User: The target is a DUF1801 domain-containing protein from Chloroflexota.

Target sequence: MDVKEFANEFLTALAEIEYFESVSLQTEGPVVSGYTYLKDDVFLRFYFNEVTGTMAFALIEKNQRIWGIDFDNRHNWHLHPVDNPKKHVNIHPITIPKIAELLKKVLITRY

Starting minibinder sequence: MSEATKEDLRDTVQALVVYVPNLNRDQTLAAIKKFLAKRWARATDEKRQYVRELIDEFRREAAQ

Co-folded model of the target and the binder:
Amino acid sequence: MDVKEFANEFLTALAEIEYFESVSLQTEGPVVSGYTYLKDDVFLRFYFNEVTGTMAFALIEKNQRIWGIDFDNRHNWHLHPVDNPKKHVNIHPITIPKIAELLKKVLITRY
Amino acid sequence: MSEATKEDLRDTVQALVVYVPNLNRDQTLAAIKKFLAKRWARATDEKRQYVRELIDEFRREAAQ
Repeated sequence: MDVKEFANEFLTALAEIEYFESVSLQTEGPVVSGYTYLKDDVFLRFYFNEVTGTMAFALIEKNQRIWGIDFDNRHNWHLHPVDNPKKHVNIHPITIPKIAELLKKVLITRY
Repeated sequence: MSEATKEDLRDTVQALVVYVPNLNRDQTLAAIKKFLAKRWARATDEKRQYVRELIDEFRREAAQ
């Protein structure tokens, strides 16, 4: 997966959630990163590096991560569940549409 | 409409136009409406028109 494919899949999936009000996305070489806002103190931070395959999604509320999904080559796929965000739960490989589906469930429950 | 609001809409429309390819203008507008969701529903006619102008601007830039 390259930067353009990631951005396309991710932005398409975010649009289906219908909770976000804006997105800021930057690309720099092999990296795409940015954030998308629900409201003043709540946003999703995202990151992808096409060289390493590193991928991270963090829902931030009042400057604290309250939920997340991460992948890197050392630790593989992890979930940071909303009921205990400091926990690292090993999960099977997951797709961007499924990450968005899980994110939507968190947003509906909490907001 | 404030400059902060214009910049925010600009960032959002640019991201969707640049990174969600192979959409015609109507499909692009539909995708942006869906992304903005409640913000689109409560938007003034001025704000909605600004979004349409941004779509046209960024589609021209993408086509070069």

All structures and outcomes here are computed predictions, with no binding measurements behind them.

Is the binder swap V20H predicted to weaken or strengthen binding?

Reply: It greatly weakens predicted binding. Binder Val20 sits in a loop, grazing Asn8, Leu11 and Thr12 on a target helix. With histidine there, the binder cannot be placed with confidence. A larger, more polar ring may fit poorly so close to that helix. The starting sequence remains the working design.

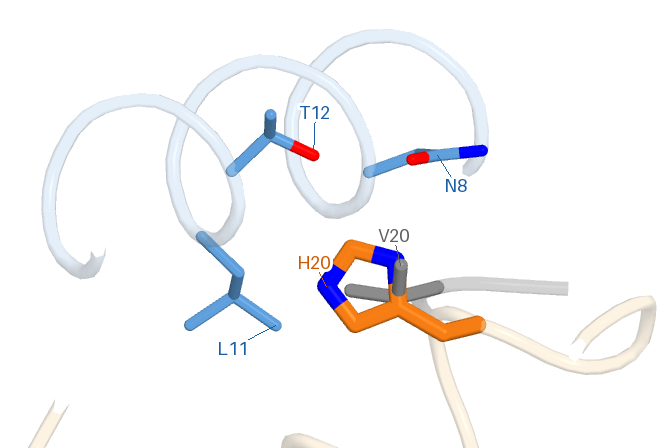
V20H near target Asn8, Leu11 and Thr12, with the old side chain in gray, the new one in orange and target residues in blue. Throughout, dashed lines are the polar contacts of just the one model drawn; a bond that most other predictions lack is treated as absent in the text.

User: Determine whether the N22Q mutant retains, exceeds or falls short of the working design's predicted binding.

Reply: It exceeds it in the prediction, so N22Q is kept. Binder Asn22, in a loop, has no stable partner, whereas Gln22 hydrogen-bonds to target Asn8, probably because the extra methylene lets its amide reach. The backbone of binder Tyr19 also gains a hydrogen bond to Asn8, though binder Thr12 stops packing against target Ser22.

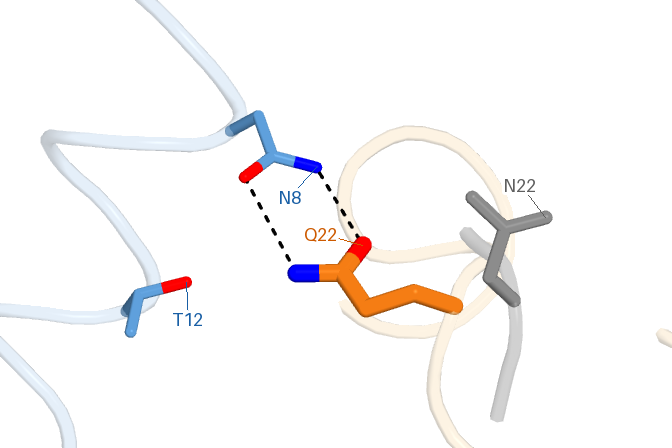
N22Q with target Asn8 and Thr12.

User: How does modelled binding shift, if at all, with Y19V?

Reply: It shifts far downward in the model. Binder Tyr19, on helix 1, rests against target Ala7, Leu11, Leu25 and Thr27 and hydrogen-bonds to Thr27. The valine mutant has no reliable bound arrangement. Valine is probably too short to cover this largely nonpolar patch, and it lacks a hydroxyl. Tyr19 stays.

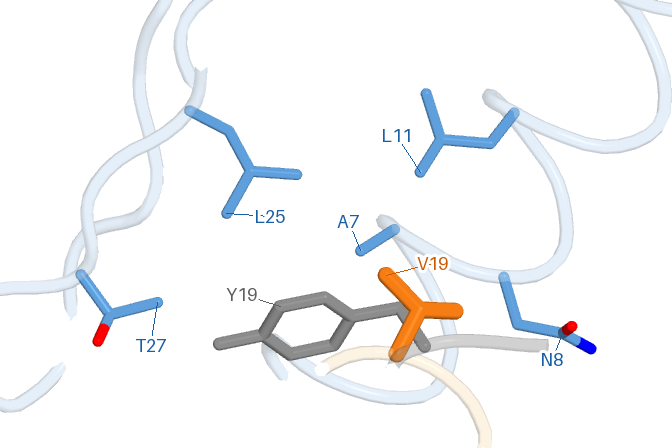
Y19V with target Ala7, Asn8, Leu11, Leu25 and Thr27.

User: Do L36Y and R42N together weaken or strengthen binding?

Reply: They are predicted to weaken it severely, and neither is kept. Binder Leu36, in a loop, only brushes target Phe20 and Glu21, while tyrosine packs against Glu21. On helix 3, asparagine loses the salt bridge from binder Arg42 to Glu21, and binder Arg39 trades its hydrogen bond to that residue's backbone for a salt bridge. The added ring, the lost charge or both could be responsible.

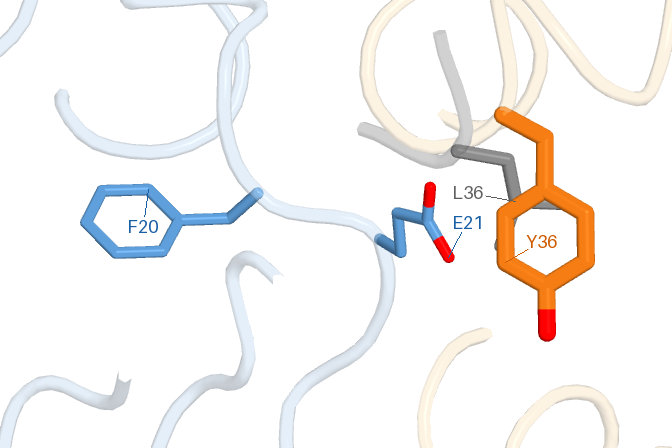
L36Y with target Phe20 and Glu21.

User: Does L36F alone retain, exceed or fall short of the working design's binding?

Reply: Its predicted binding falls far short, so Leu36 stays. Like tyrosine, phenylalanine turns a light touch into packing against target Glu21, and this time binder Arg42 is intact. An aromatic ring seems ill suited to this loop, although the contacts don't show why.

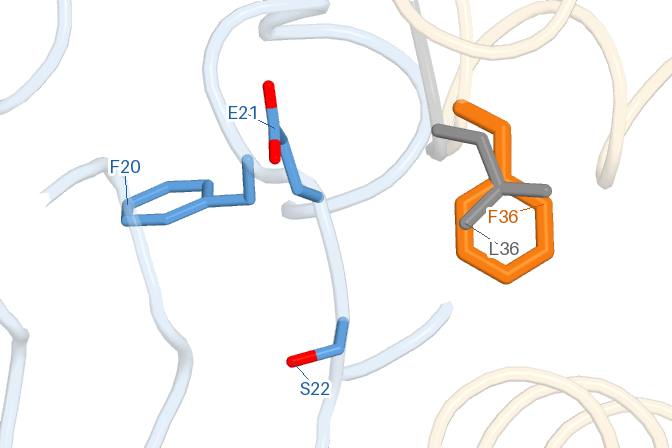
L36F with target Phe20, Glu21 and Ser22.

User: Can you tell me how binding shifts, if at all, with K38R?

Reply: Predicted binding shifts upward, and K38R joins the working design. Binder Lys38, on helix 3, makes no lasting contact, while arginine just reaches the target's Tyr19. Binder Leu36 also settles against target Glu21. Arginine keeps the positive charge, and its flat guanidinium group may suit an aromatic neighbor better.

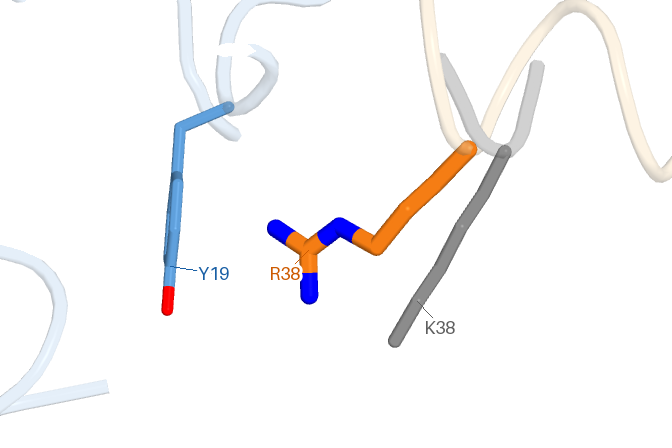
K38R with target Tyr19.

User: Does Q22L weaken or strengthen binding to the target?

Reply: It sharply weakens modelled binding. Leucine has no amide, so the hydrogen bond from binder Gln22 to target Asn8 disappears, as does the one from the backbone of binder Tyr19. Other contacts rearrange, with that tyrosine now meeting target Lys4 and binder Leu36 easing off target Glu21. The polar links to Asn8 appear to matter, and Gln22 stays.

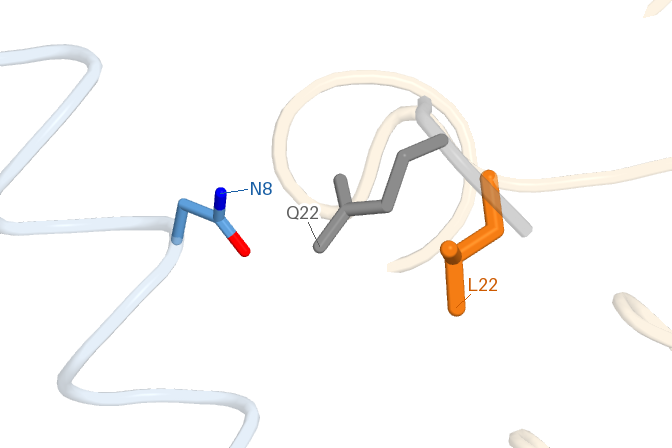
Q22L with target Asn8.

User: Determine whether the mutant with F35Y and L36F retains, exceeds or falls short of the working design's binding.

Reply: It falls far short in the prediction, and both swaps are dropped. Binder Phe35, on helix 2, nestles among target Leu14, Ala15, Phe20, Ser22 and Val23. Tyrosine adds a hydrogen bond to the backbone of target Leu11 but loses the packing with Phe20 and Ser22. Binder Phe36 lies against target Glu21, as leucine does. L36F is already unfavorable alone, so this pair cannot reveal the effect of F35Y.

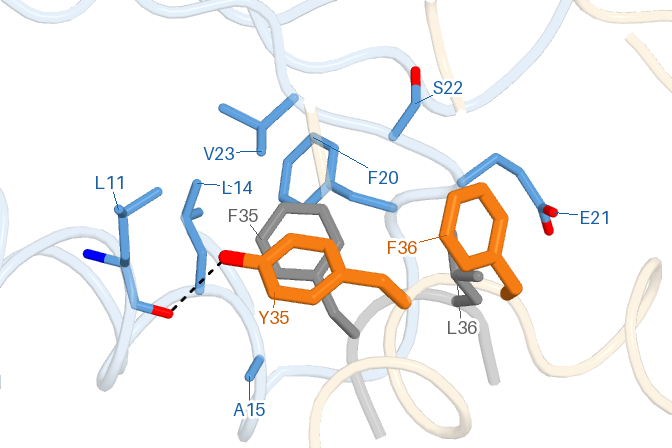
F35Y and L36F with target Leu11, Leu14, Ala15, Phe20, Glu21, Ser22 and Val23.

User: Which way does binding shift, if at all, with K34A and R42K?

Reply: Computed binding shifts steeply downward, so neither is adopted. Binder Lys34, on helix 2, lies against target Ala15 and Glu16 and forms a salt bridge with Glu16; alanine only contacts target Glu18. Binder Lys42, despite its positive charge, does not hold arginine's salt bridge to target Glu21. Losing both bridges is a plausible cause, but their shares cannot be separated.

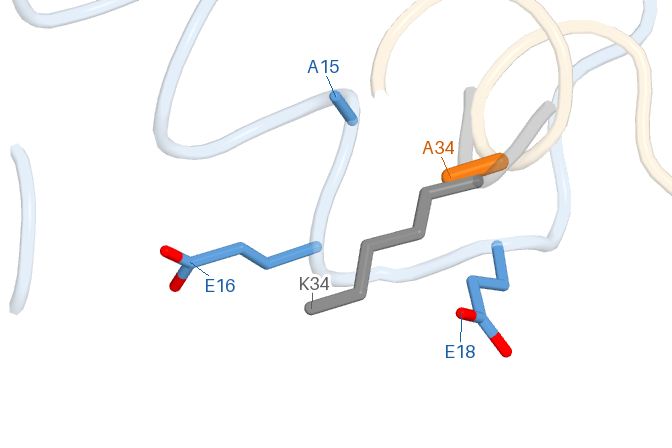
K34A with target Ala15, Glu16 and Glu18.

User: Does D8S weaken or strengthen binding?

Reply: It strengthens predicted binding and is carried forward. Binder Asp8, on helix 1, packs against target Ser22, while serine hardly reaches it, so the contacts don't explain the gain. One possibility is that shedding a negative charge helps near a target surface rich in glutamates.

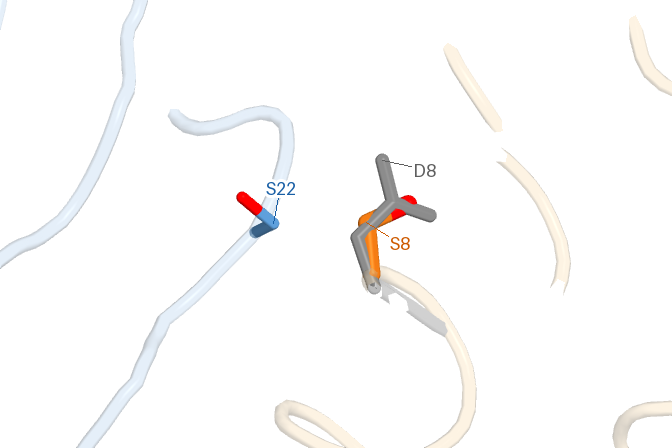
D8S with target Ser22.

User: Does the F35Q mutant retain, exceed or fall short of the working design's binding?

Reply: It falls short in the model, so Phe35 stays. Glutamine keeps the packing with target Leu14, Ala15 and Val23 and hydrogen-bonds to the backbone of Ala15, but gives up target Phe20 and Ser22. The new bond apparently does not make up for the ring's broad nonpolar surface.

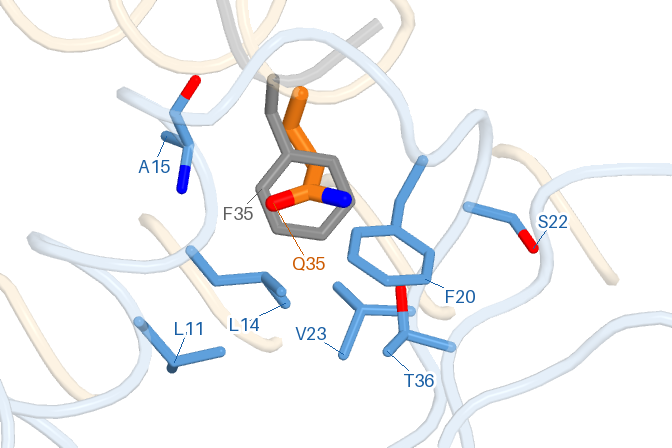
F35Q with target Leu11, Leu14, Ala15, Phe20, Ser22, Val23 and Thr36.

User: How does binding shift, if at all, with A31Y?

Reply: Predicted binding stays about level. Binder Ala31, on helix 2, skims target Ala15, whereas tyrosine leans on target Thr12. Binder Leu16 gains contact with target Leu11, while binder Phe35 loses target Ser22. These changes may offset each other, and the working design keeps Ala31.

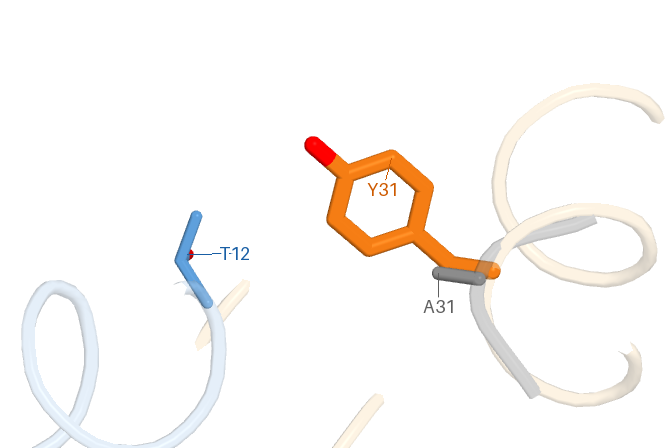
A31Y with target Thr12.

User: Does F35E weaken or strengthen binding to the target?

Reply: It is predicted to weaken binding drastically and is set aside. Without binder Phe35 against the patch around target Leu14, Phe20 and Val23, the model finds no dependable placement for the binder. Burying a carboxylate among nonpolar groups is costly, and nearby target glutamates may add repulsion.

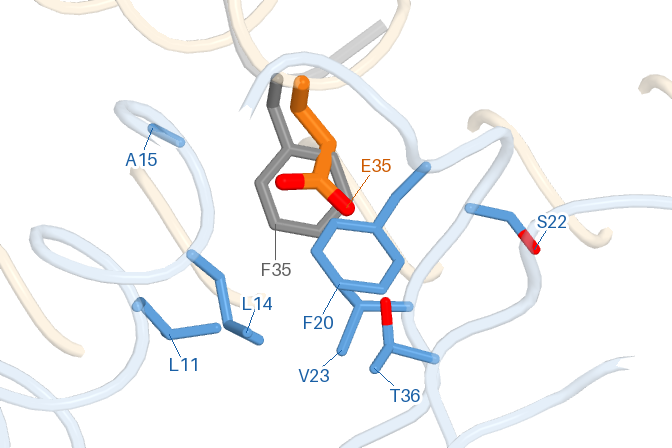
The F35E mutant laid onto the working design's pose, with target Leu11, Leu14, Ala15, Phe20, Ser22, Val23 and Thr36.

User: Determine whether F35Y alone retains, exceeds or falls short of the working design's binding.

Reply: Its modelled binding falls far short. Tyrosine keeps most of phenylalanine's packing, apart from target Ser22, and hydrogen-bonds to the backbone of target Leu11. Binder Ala37 loses target Glu18 and binder Arg42 loses its bridge to target Glu21, although binder Val20 and Arg39 gain contacts. Making room for the hydroxyl may displace the neighboring interface. Phe35 stays.

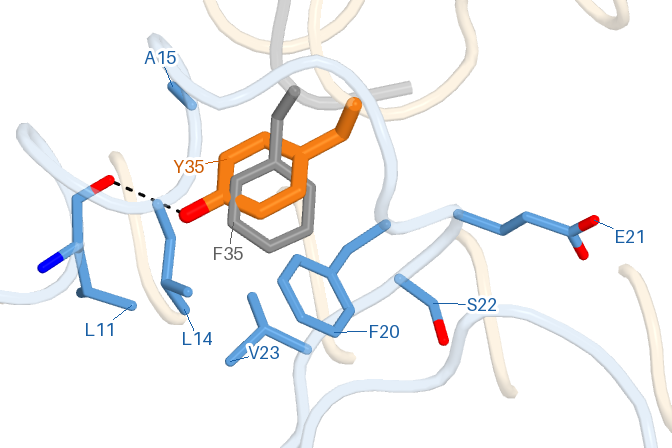
F35Y with target Leu11, Leu14, Ala15, Phe20, Glu21, Ser22 and Val23.

User: Can you tell me how binding shifts, if at all, with D11S and L36M?

Reply: It shifts upward in the prediction, and both swaps enter the working design. On helix 1, binder Asp11 rests against target Ser24, whereas serine hydrogen-bonds to the backbone of Val23 in the same target strand. Binder Met36, like leucine, only grazes target Phe20 and Glu21, and binder Arg38 now packs against target Tyr19. The new bond and reduced negative charge may help, but neither swap can be credited alone.

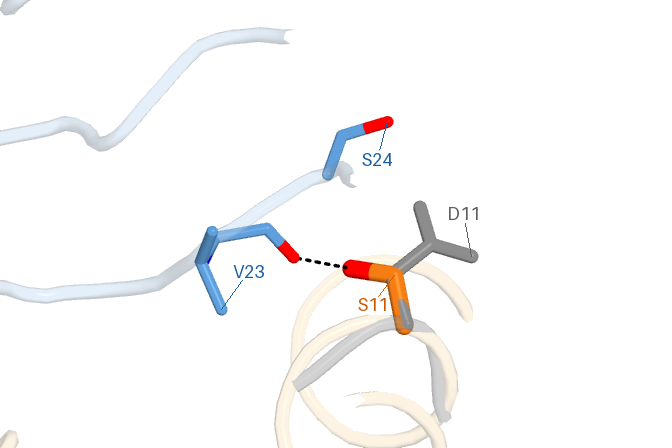
D11S with target Val23 and Ser24.

User: Does R38E weaken or strengthen binding?

Reply: It greatly weakens predicted binding, so Arg38 stays. The arginine both packs against and hydrogen-bonds to target Tyr19, while glutamate finds no stable partner. Binder helix 1 gains some contacts, but its Thr12 loses a backbone-to-backbone hydrogen bond with target Val23. The reversed charge is probably also unwelcome near target Glu18 and Glu21.

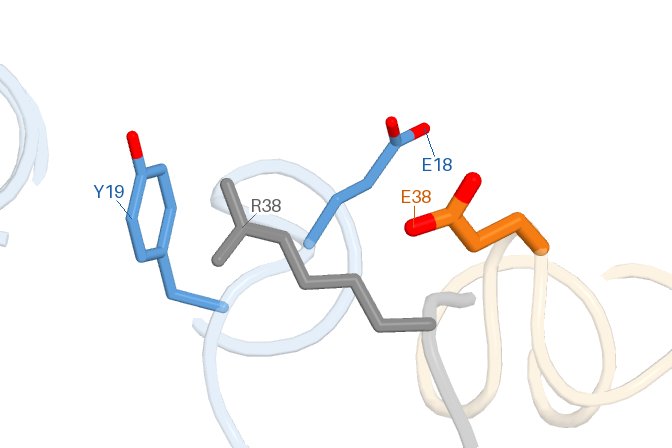
R38E with target Glu18 and Tyr19.

User: Does the A37R mutant retain, exceed or fall short of the working design's binding?

Reply: It retains about the same predicted binding. Binder Ala37, on helix 3, sits against target Glu18; arginine keeps that contact and adds a salt bridge. The cost of desolvating and ordering a long side chain may cancel the attraction. Ala37 stays.

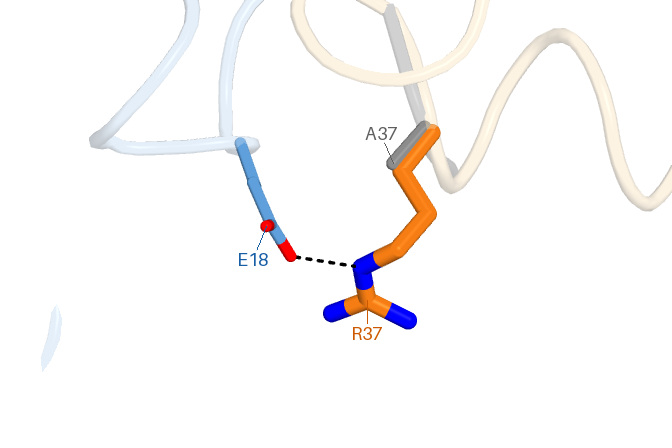
A37R with target Glu18.

User: Which design ranks best overall, and what does this target want from a binder?

Reply: The best carries D8S, D11S, N22Q, L36M and K38R. Its predicted binding is far better than the starting design's, and its interface is modelled with confidence.

Final sequence: MSEATKESLRSTVQALVVYVPQLNRDQTLAAIKKFMARRWARATDEKRQYVRELIDEFRREAAQ

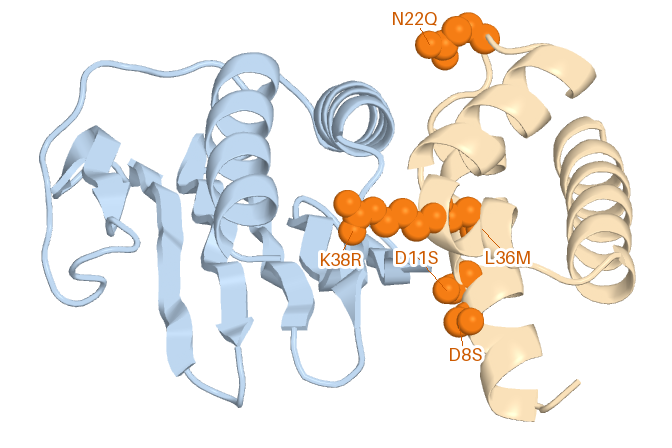
The whole final complex, with the target in pale blue, the binder in pale orange and side chains that differ from the start as orange spheres.

The predictions favor two aromatic anchors. Binder Tyr19 covers target Ala7, Leu25 and Thr27 and hydrogen-bonds to Thr27, a role valine does not fill. Binder Phe35 occupies the patch around target Leu14, Ala15, Phe20 and Val23, where its nonpolar ring is preferred to glutamine and strongly preferred to glutamate or even tyrosine.

Around these anchors, they favor neutral polar side chains of suitable length: binder Gln22 to reach target Asn8, binder Ser11 and Thr12 to bond with the backbone of target Val23, and serine over aspartate at binder position 8. Facing the target's acidic stretch from Glu16 to Glu21, they favor positive residues, with binder Lys34 on target Glu16, Arg38 on target Tyr19, and Arg39 and Arg42 on target Glu21. Support for Ser11, Lys34 and Arg42 comes from contacts and paired swaps, and for Thr12 and Arg39 from contacts alone.

In the binder, the predictions argue against histidine at 20, leucine at 22, a negative charge at 38 and aromatic rings at 36, where leucine or methionine fits. Extra contacts from tyrosine at 31 or arginine at 37 bring no clear predicted benefit.